# Mutational steps in an antibody Fv modeled against a MarR family regulator

A lone asparagine sits among the leucines and acidic residues of one helix in the target, a MarR family transcriptional regulator from Acidimicrobiia. The binder, an antibody Fv, is placed against this helix and its neighbors. All structures here are computed, and every statement about binding is a prediction drawn from a modeled interface rather than a measurement.

Target sequence: MAEVDLTLAQYRVLVFVDGVDRPATEVARLLGVSPSTLTSVVDGLCGRDLVQRLSDPADGRRVVLSITDDGRARVARADAAVADRLSGLLARLGPERASAALDGLDLLNEAMDDYLREHFGGRR

Starting design: VH: QVQLVQSGSELKKPGASVKVSCKASGYTFTGYPIHWVRQAPGQGLEWMGWIDPKTGEPTYADDFKGRFVFSLDTSVSTAYLQISSLKAEDTAVYYCARSLRKKRPFDYWGQGTLVTVSS VL: DIVMTQSPLSLPVTPGEPASISCKSSQSIRFIFFGFSYLAWYLQKPGQSPQLLIYWALLRYSGVPDRFSGSGSGTDFTLKISRVEAEDVGVYYCKQSNSRSAFGQGTKLEIK

Here is the predicted structure of the unmutated complex.
Amino acid sequence: MAEVDLTLAQYRVLVFVDGVDRPATEVARLLGVSPSTLTSVVDGLCGRDLVQRLSDPADGRRVVLSITDDGRARVARADAAVADRLSGLLARLGPERASAALDGLDLLNEAMDDYLREHFGGRR
Amino acid sequence: QVQLVQSGSELKKPGASVKVSCKASGYTFTGYPIHWVRQAPGQGLEWMGWIDPKTGEPTYADDFKGRFVFSLDTSVSTAYLQISSLKAEDTAVYYCARSLRKKRPFDYWGQGTLVTVSS
Amino acid sequence: DIVMTQSPLSLPVTPGEPASISCKSSQSIRFIFFGFSYLAWYLQKPGQSPQLLIYWALLRYSGVPDRFSGSGSGTDFTLKISRVEAEDVGVYYCKQSNSRSAFGQGTKLEIK
């Protein structure tokens, strides 16, 4: 099984900034980590050219995290690996239990999408 | 066994109205959104919108806001598509389909109802 | 509005050979987590209603033969048939359901 070469924390950061630039403080809050923990993860991502730090046009003192093209390519590879792992686990459950598990995943994803809309506005 | 059975084909003149029914069986009707899909002759599938079977609240795709009305009668587990002021370009097969939730795929489809509008 | 673009629009194949159909979305339709995407594949056989083949880009629906497989995430998706059979003839549609559903234009698969 090929590894994607991302930590779980790195993957979560990339997912949250894929398609939408976010203030670093917002990403730390979404991940439930301290600012220093996020800085360490982002330093690693920046060193690999997967994320860049930008100045917020509305407030020049804020740091905004933006995904790079290499970062998007890495997320796509990670998405495939995660989905493949989940598909293998679901195959072990049998049809009814797999269906129930998929329903749970769908509900959790919908709940997160609703939460993000409510707390971070109409960002894309 | 889940089943969606649609009403039979319709031949109408321009300006008339038509009401297509979609009767569900084999599952709890109010638990699954009903979607409507149009297919003009020789053309692809077009999503028209959906209706929430719990609240009766419809959502229409932009091209179907106006003459197209979704409704339902939960007492007989039936969804309806009504088209008013029929035009020749409304000639199509109309499908109903269900999904587990609004973002889930359409796992069961009706057999389709051909509506033909000609003078 | 998310636009779904399929290619090719017509796909003549020899029985027993593989087939591949591409579908691209104008915006990402991935899940926020879990690596799936809100992408389904349907087959409409001649004279029939559409039937679900693949959902969330990767998962085969119940009863679908394992010669059908889906791949991709985000914006680029592929349906593959490892060995085409005569019963596979029809029009294949991708559909996104992330933001108000939208179908691709369809790909007509024919035996040549």

Residues are numbered sequentially along each chain, not by an antibody convention. At the start, light-chain CDR-L1 contacts that asparagine, target Asn109, and nearby nonpolar side chains. Basic residues of heavy-chain CDR-H3 pair with target Asp103, Asp106 and Asp113. Each step mutates the working design, the best design so far, and is compared with it.

## Step 1: light-chain Gly35 to Ala

Light-chain Gly35, in CDR-L1, only grazes target Tyr11, Asp79, Val82 and Ala83. Mutation to Ala is predicted to leave binding about the same, and Gly is retained.

The added methyl group rests against target Asp79 and Val82. Other contacts come and go, including a loss of packing between light-chain Phe36 and target Ala83, so the gains and losses may cancel.

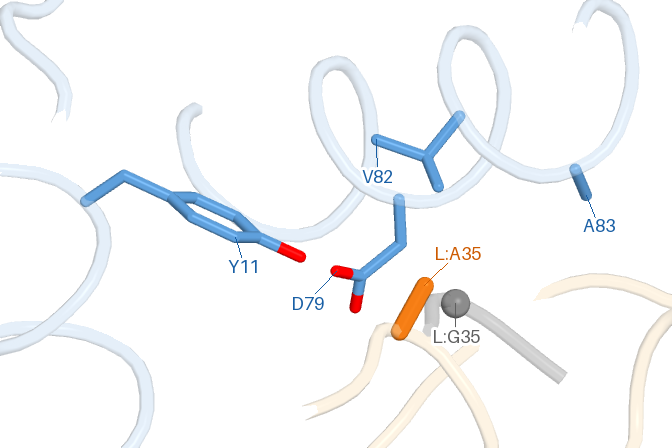
Light-chain Gly35 to Ala, with the old residue in gray, the new side chain in orange, and target Tyr11, Asp79, Val82 and Ala83 in blue. The close-ups each come from a single predicted structure, whose polar contacts are dashed; the description keeps to bonds found in a majority of the models.

## Step 2: light-chain Phe31 to Ile

In the same loop, light-chain Phe31 lies against target Asn109. Replacing it with Ile is predicted to improve binding, and the mutation enters the working design.

Ile keeps that contact while its neighbors rearrange. Light-chain Phe33 gains packing with target Leu108 and Asn109. Light-chain Ile32 reaches target Phe16 but gives up its backbone hydrogen bond to target Asn109. The smaller side chain may let the loop settle more favorably.

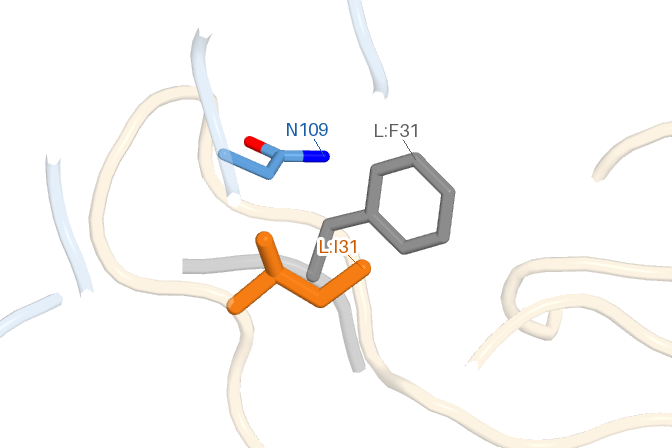
Light-chain Phe31 to Ile, beside target Asn109.

## Step 3: heavy-chain Arg104 to Phe

Heavy-chain Arg104, in CDR-H3, forms salt bridges with target Asp103 and Asp106. With Phe in its place, the Fv is predicted to bind worse, so Arg stays.

The ring packs against target Leu102 and Asp106 but cannot pair with a carboxylate. Nonpolar contact is probably a poor substitute for positive charge on this acidic stretch of helix.

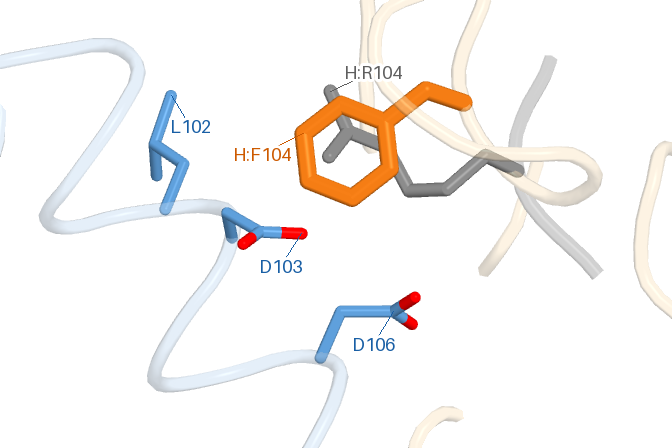
Heavy-chain Arg104 to Phe, with target Leu102, Asp103 and Asp106.

## Step 4: light-chain Asn98 to Leu

Light-chain Asn98, in CDR-L3, makes no consistent contact with the target. The mutation to Leu is predicted to boost binding and is carried forward.

Leu lies against target Arg124, the C-terminal residue, whose long side chain offers some nonpolar surface. Light-chain Arg30 gains a backbone hydrogen bond to the same residue, and light-chain Ile32 recovers its bond to target Asn109. Securing the target's tail plausibly outweighs some packing lost elsewhere.

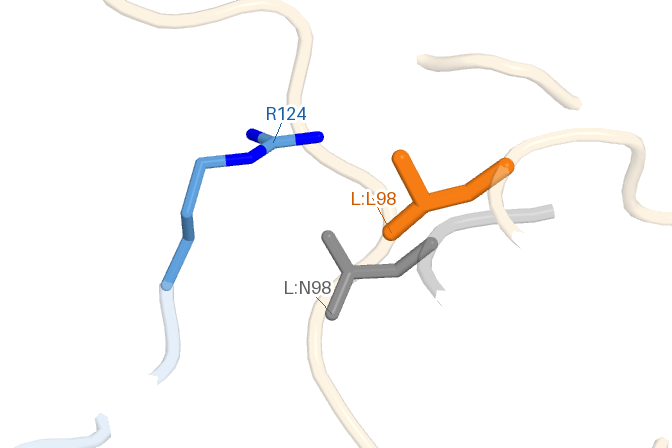
Light-chain Asn98 to Leu, shown with target Arg124.

## Step 5: light-chain Ile32 to Leu

Light-chain Ile32, in CDR-L1, touches target Val15, Phe16 and Met112, and its backbone bonds to target Asn109. Exchanging it for its isomer Leu is predicted to stabilize the complex, and this variant becomes the working design.

The binder shifts on the target. Leu keeps the nonpolar contacts and extends them to target Leu116 and Arg124, while its backbone now bonds to target Arg12. Branching farther from the backbone may fit this patch better. Heavy-chain salt bridges also rearrange, so the benefit need not be wholly local.

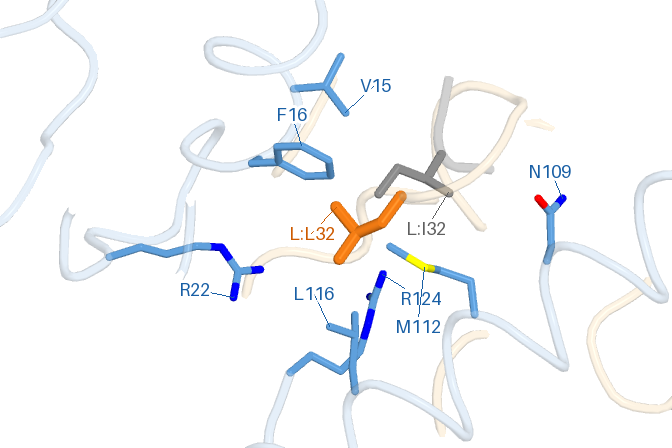
Light-chain Ile32 to Leu, among target Val15, Phe16, Asn109, Met112, Leu116 and Arg124.

## Step 6: light-chain Leu58 to Glu

Light-chain Leu58, in CDR-L2, rests on target Asp79 and Ala83. Glu at this position is predicted to impair binding severely and is not adopted.

The new side chain hardly reaches target Ala83, and the binder changes position. A likely cause is that Glu removes nonpolar packing while bringing a negative charge toward target Asp79.

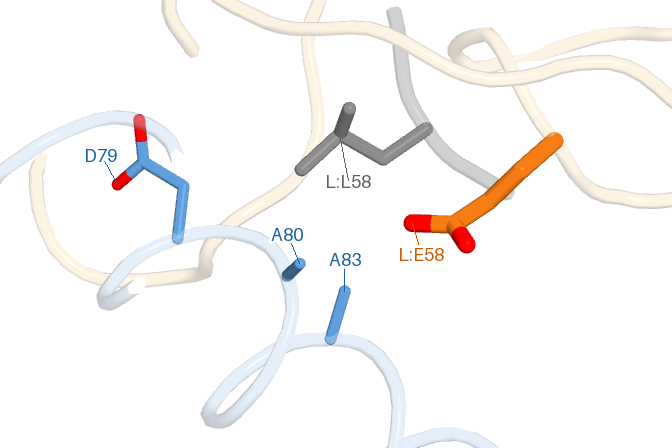
Light-chain Leu58 to Glu, with target Asp79, Ala80 and Ala83.

## Step 7: light-chain Phe36 to Ile

The ring of light-chain Phe36, in CDR-L1, spans target Asp79, Val82, Ala83 and Leu86. The Ile variant is predicted to bind far worse, leaving the working design unchanged.

Only a glancing contact with target Ala83 survives at this position. Although hydrophobic, Ile appears too short to cover successive helical turns as the flat ring does.

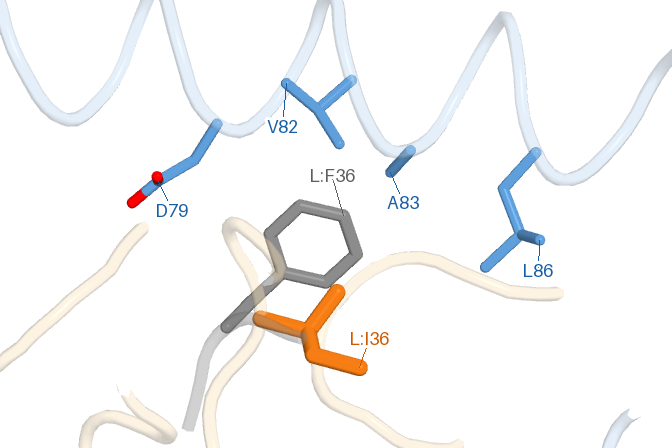
Light-chain Phe36 to Ile, alongside target Asp79, Val82, Ala83 and Leu86.

## Step 8: light-chain Tyr55 to Trp

Light-chain Tyr55 is a framework residue that leans on target Leu102. Mutating it to Trp is predicted to destabilize the complex greatly, and Tyr is kept.

Trp still meets target Leu102, so the local contact does not explain the result. Farther away, light-chain Ser28 loses its hold on target Asp18 and Gly19, which suggests that the larger ring may disturb the fit elsewhere.

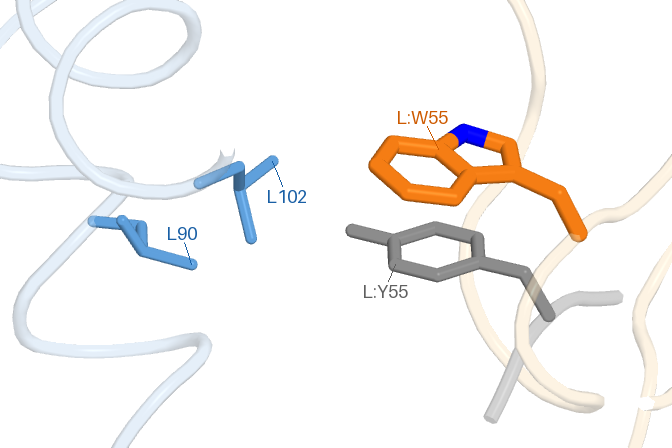
Light-chain Tyr55 to Trp, near target Leu90 and Leu102.

## Step 9: light-chain Ser28 to Lys

Light-chain Ser28, in CDR-L1, hydrogen-bonds to the backbone of target Asp18 and sits against target Gly19. A change to Lys is predicted to diminish binding sharply and is discarded.

Lys touches both target loop residues but does not make the hydrogen bond. The backbone of light-chain Leu32 also switches from target Arg12 to Asn109. A short hydroxyl side chain seems to suit this close approach better than a long cation, even beside an aspartate.

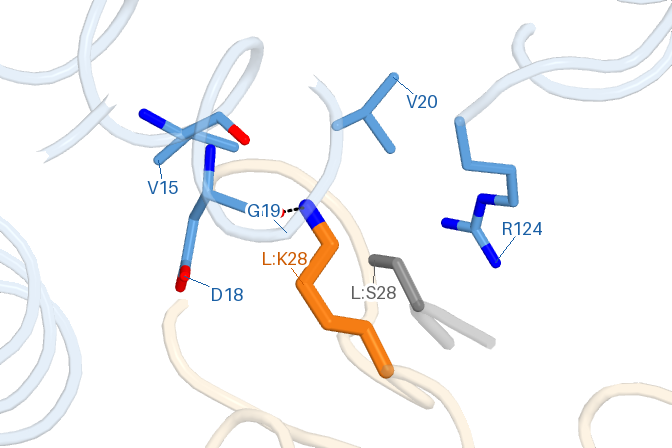
Light-chain Ser28 to Lys, with target Val15, Asp18, Gly19, Val20 and Arg124.

## Step 10: light-chain Ser28 to Met

Light-chain Ser28, with its contacts to target Asp18 and Gly19, is next replaced by Met. This mutation is predicted to impair binding, so Ser remains.

Met merely brushes target Asp18. Since Lys and Met both forfeit the hydrogen bond to the target backbone, that loss is a plausible shared cause. The wider rearrangement seen with Lys may account for its larger penalty.

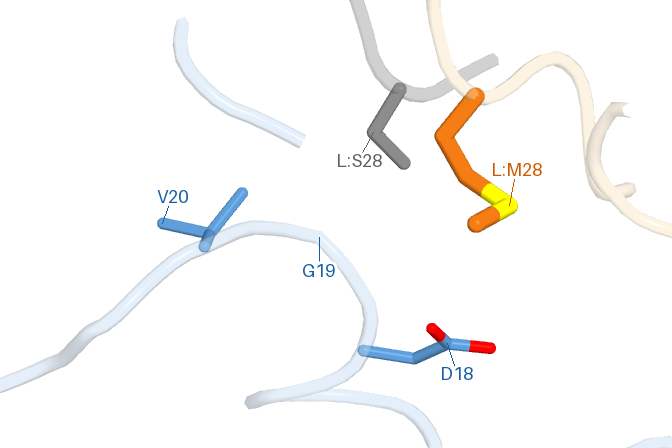
Light-chain Ser28 to Met, beside target Asp18, Gly19 and Val20.

## Step 11: light-chain Leu32 to Arg

Light-chain Leu32 nestles among target Val15, Phe16, Met112, Leu116 and Arg124, with a backbone bond to target Arg12. Substituting Arg is predicted to destabilize the complex strongly, and the mutation is dropped.

Arg forms a salt bridge with target Asp113 but retains packing only with target Leu116. It also lies close to target Arg22 and Arg124. Lost nonpolar contact and charge repulsion probably outweigh the new ion pair.

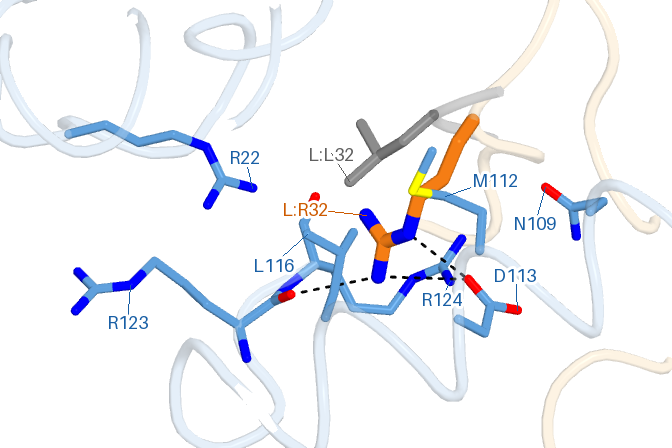
Light-chain Leu32 to Arg, among target Arg22, Met112, Asp113, Leu116 and Arg124.

## Step 12: light-chain Leu32 to Gln

Here uncharged Gln replaces light-chain Leu32 on the patch around target Phe16 and Met112. The resulting Fv is predicted to bind much worse, and the working design keeps Leu.

Gln packs only against target Val15, and its backbone bonds to target Asn109 in place of Arg12. A large penalty without any added charge points to hydrophobic packing as the main need at this position.

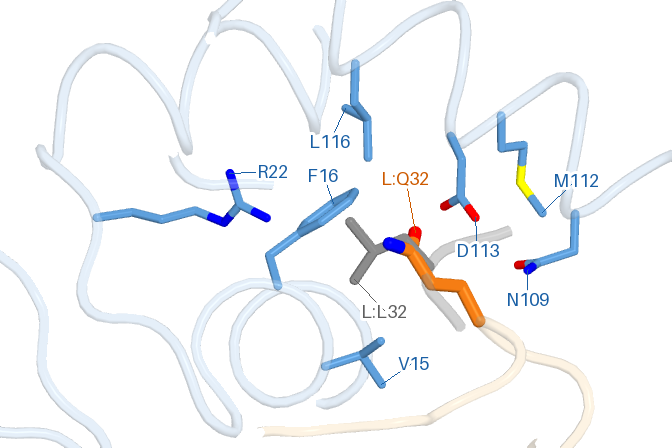
Light-chain Leu32 to Gln, with target Val15, Phe16, Asn109, Met112 and Leu116.

## Step 13: light-chain Phe36 to Tyr

This mutation adds a hydroxyl to light-chain Phe36, which covers target Asp79, Val82, Ala83 and Leu86. It is predicted to diminish binding and is not carried forward.

Tyr hydrogen-bonds to the side chain and backbone of target Ser87. It stays on target Ala83 and Leu86 but leaves Asp79 and Val82, so accommodating the hydroxyl may displace the ring. Partial coverage of the helix would fit a milder penalty than that of Ile.

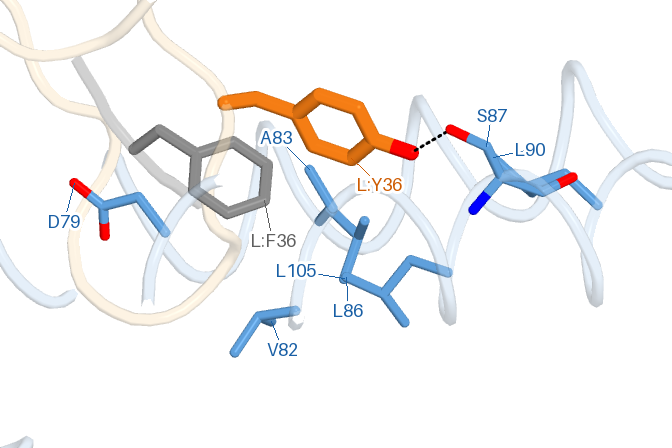
Light-chain Phe36 to Tyr, alongside target Asp79, Val82, Ala83, Leu86 and Ser87.

## Step 14: light-chain Leu32 to Glu

Light-chain Leu32, which touches target Arg124 as well as the nonpolar patch, is changed to Glu. The mutation is predicted to impair binding greatly and is set aside.

Glu makes a salt bridge with target Arg124 and still touches Met112, but packing with target Val15, Phe16 and Leu116 disappears. Taken with Arg and Gln, this suggests that a polar side chain fits the patch poorly whatever its charge.

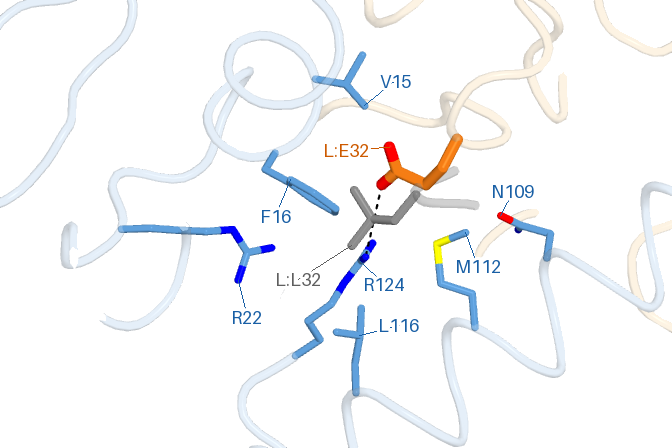
Light-chain Leu32 to Glu, among target Val15, Phe16, Met112, Leu116 and Arg124.

## Step 15: light-chain Phe33 to Tyr

Light-chain Phe33, in CDR-L1, lies against target Leu108, Asn109 and Met112, and its backbone bonds to target Arg12. With Tyr here, the design is predicted to bind far worse, so Phe is retained.

The ring keeps contact with target Met112 but trades Leu108 and Asn109 for target Arg12, Val15 and Phe16. Light-chain residues 32 and 33 both lose their backbone bonds to target Arg12. The ring's original site may have no room or partner for a hydroxyl.

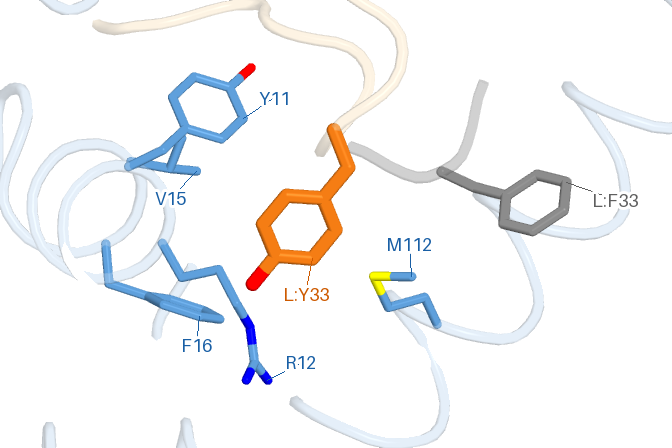
Light-chain Phe33 to Tyr, with the old binder superposed on the new pose, near target Tyr11, Arg12, Val15, Phe16 and Met112.

## Step 16: light-chain Tyr55 to His

Light-chain Tyr55, in contact with target Leu102, is mutated to His. Predicted binding is essentially unchanged, and the working design keeps Tyr.

The smaller ring scarcely meets target Leu102. Together with the Trp result, this suggests that the contact contributes little and that excess bulk is the greater risk here.

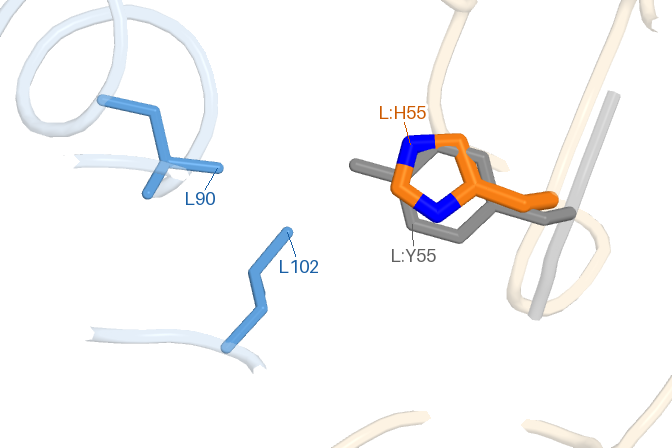
Light-chain Tyr55 to His, near target Leu90 and Leu102.

## The resulting design

The best design overall carries light-chain Phe31 to Ile, Ile32 to Leu and Asn98 to Leu, with the heavy chain unchanged. It is predicted to bind far better than the starting design, and its interface is modeled with confidence.

Final design: VH: QVQLVQSGSELKKPGASVKVSCKASGYTFTGYPIHWVRQAPGQGLEWMGWIDPKTGEPTYADDFKGRFVFSLDTSVSTAYLQISSLKAEDTAVYYCARSLRKKRPFDYWGQGTLVTVSS VL: DIVMTQSPLSLPVTPGEPASISCKSSQSIRILFFGFSYLAWYLQKPGQSPQLLIYWALLRYSGVPDRFSGSGSGTDFTLKISRVEAEDVGVYYCKQSLSRSAFGQGTKLEIK

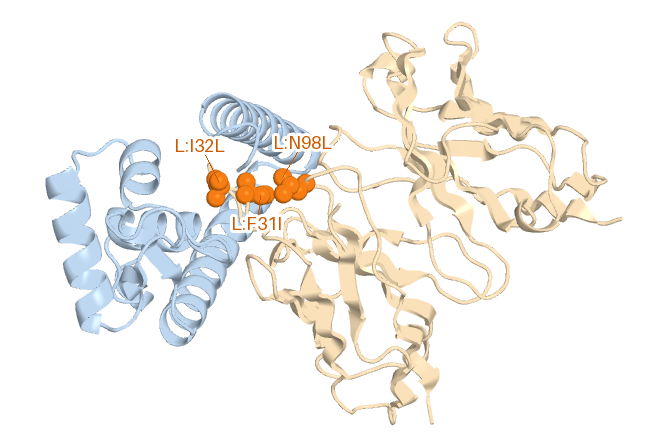
The whole final complex, with the target in pale blue, the binder in pale orange, and side chains that differ from the start as orange spheres.

## What this target wants from a binder

The predictions favor a closely fitted, hydrophobic CDR-L1. Light-chain Leu32 covers the patch formed by target Val15, Phe16, Met112 and Leu116. Light-chain Phe33 meets target Leu108 and Met112, and light-chain Phe36 lies along the target helix from Asp79 to Leu86. Aliphatic side chains are favored around this core, with Ile at light-chain position 31 and Leu at light-chain positions 58 and 98.

Polar residues are favored where they have specific partners. Light-chain Ser28 supplies a short hydrogen-bonding side chain for the backbone of target Asp18. Heavy-chain Arg101, Lys103 and Arg104 pair with target Asp103, Asp113 and Asp106, respectively, although only Arg104 is tested by mutation.

On the light chain, the predictions disfavor polar or charged residues at position 32, Tyr at 33 or 36, Ile at 36, long side chains at 28, Trp at 55 and Glu at 58. Across the nonpolar core, they favor preserving close packing over trading it for a new salt bridge or hydrogen bond.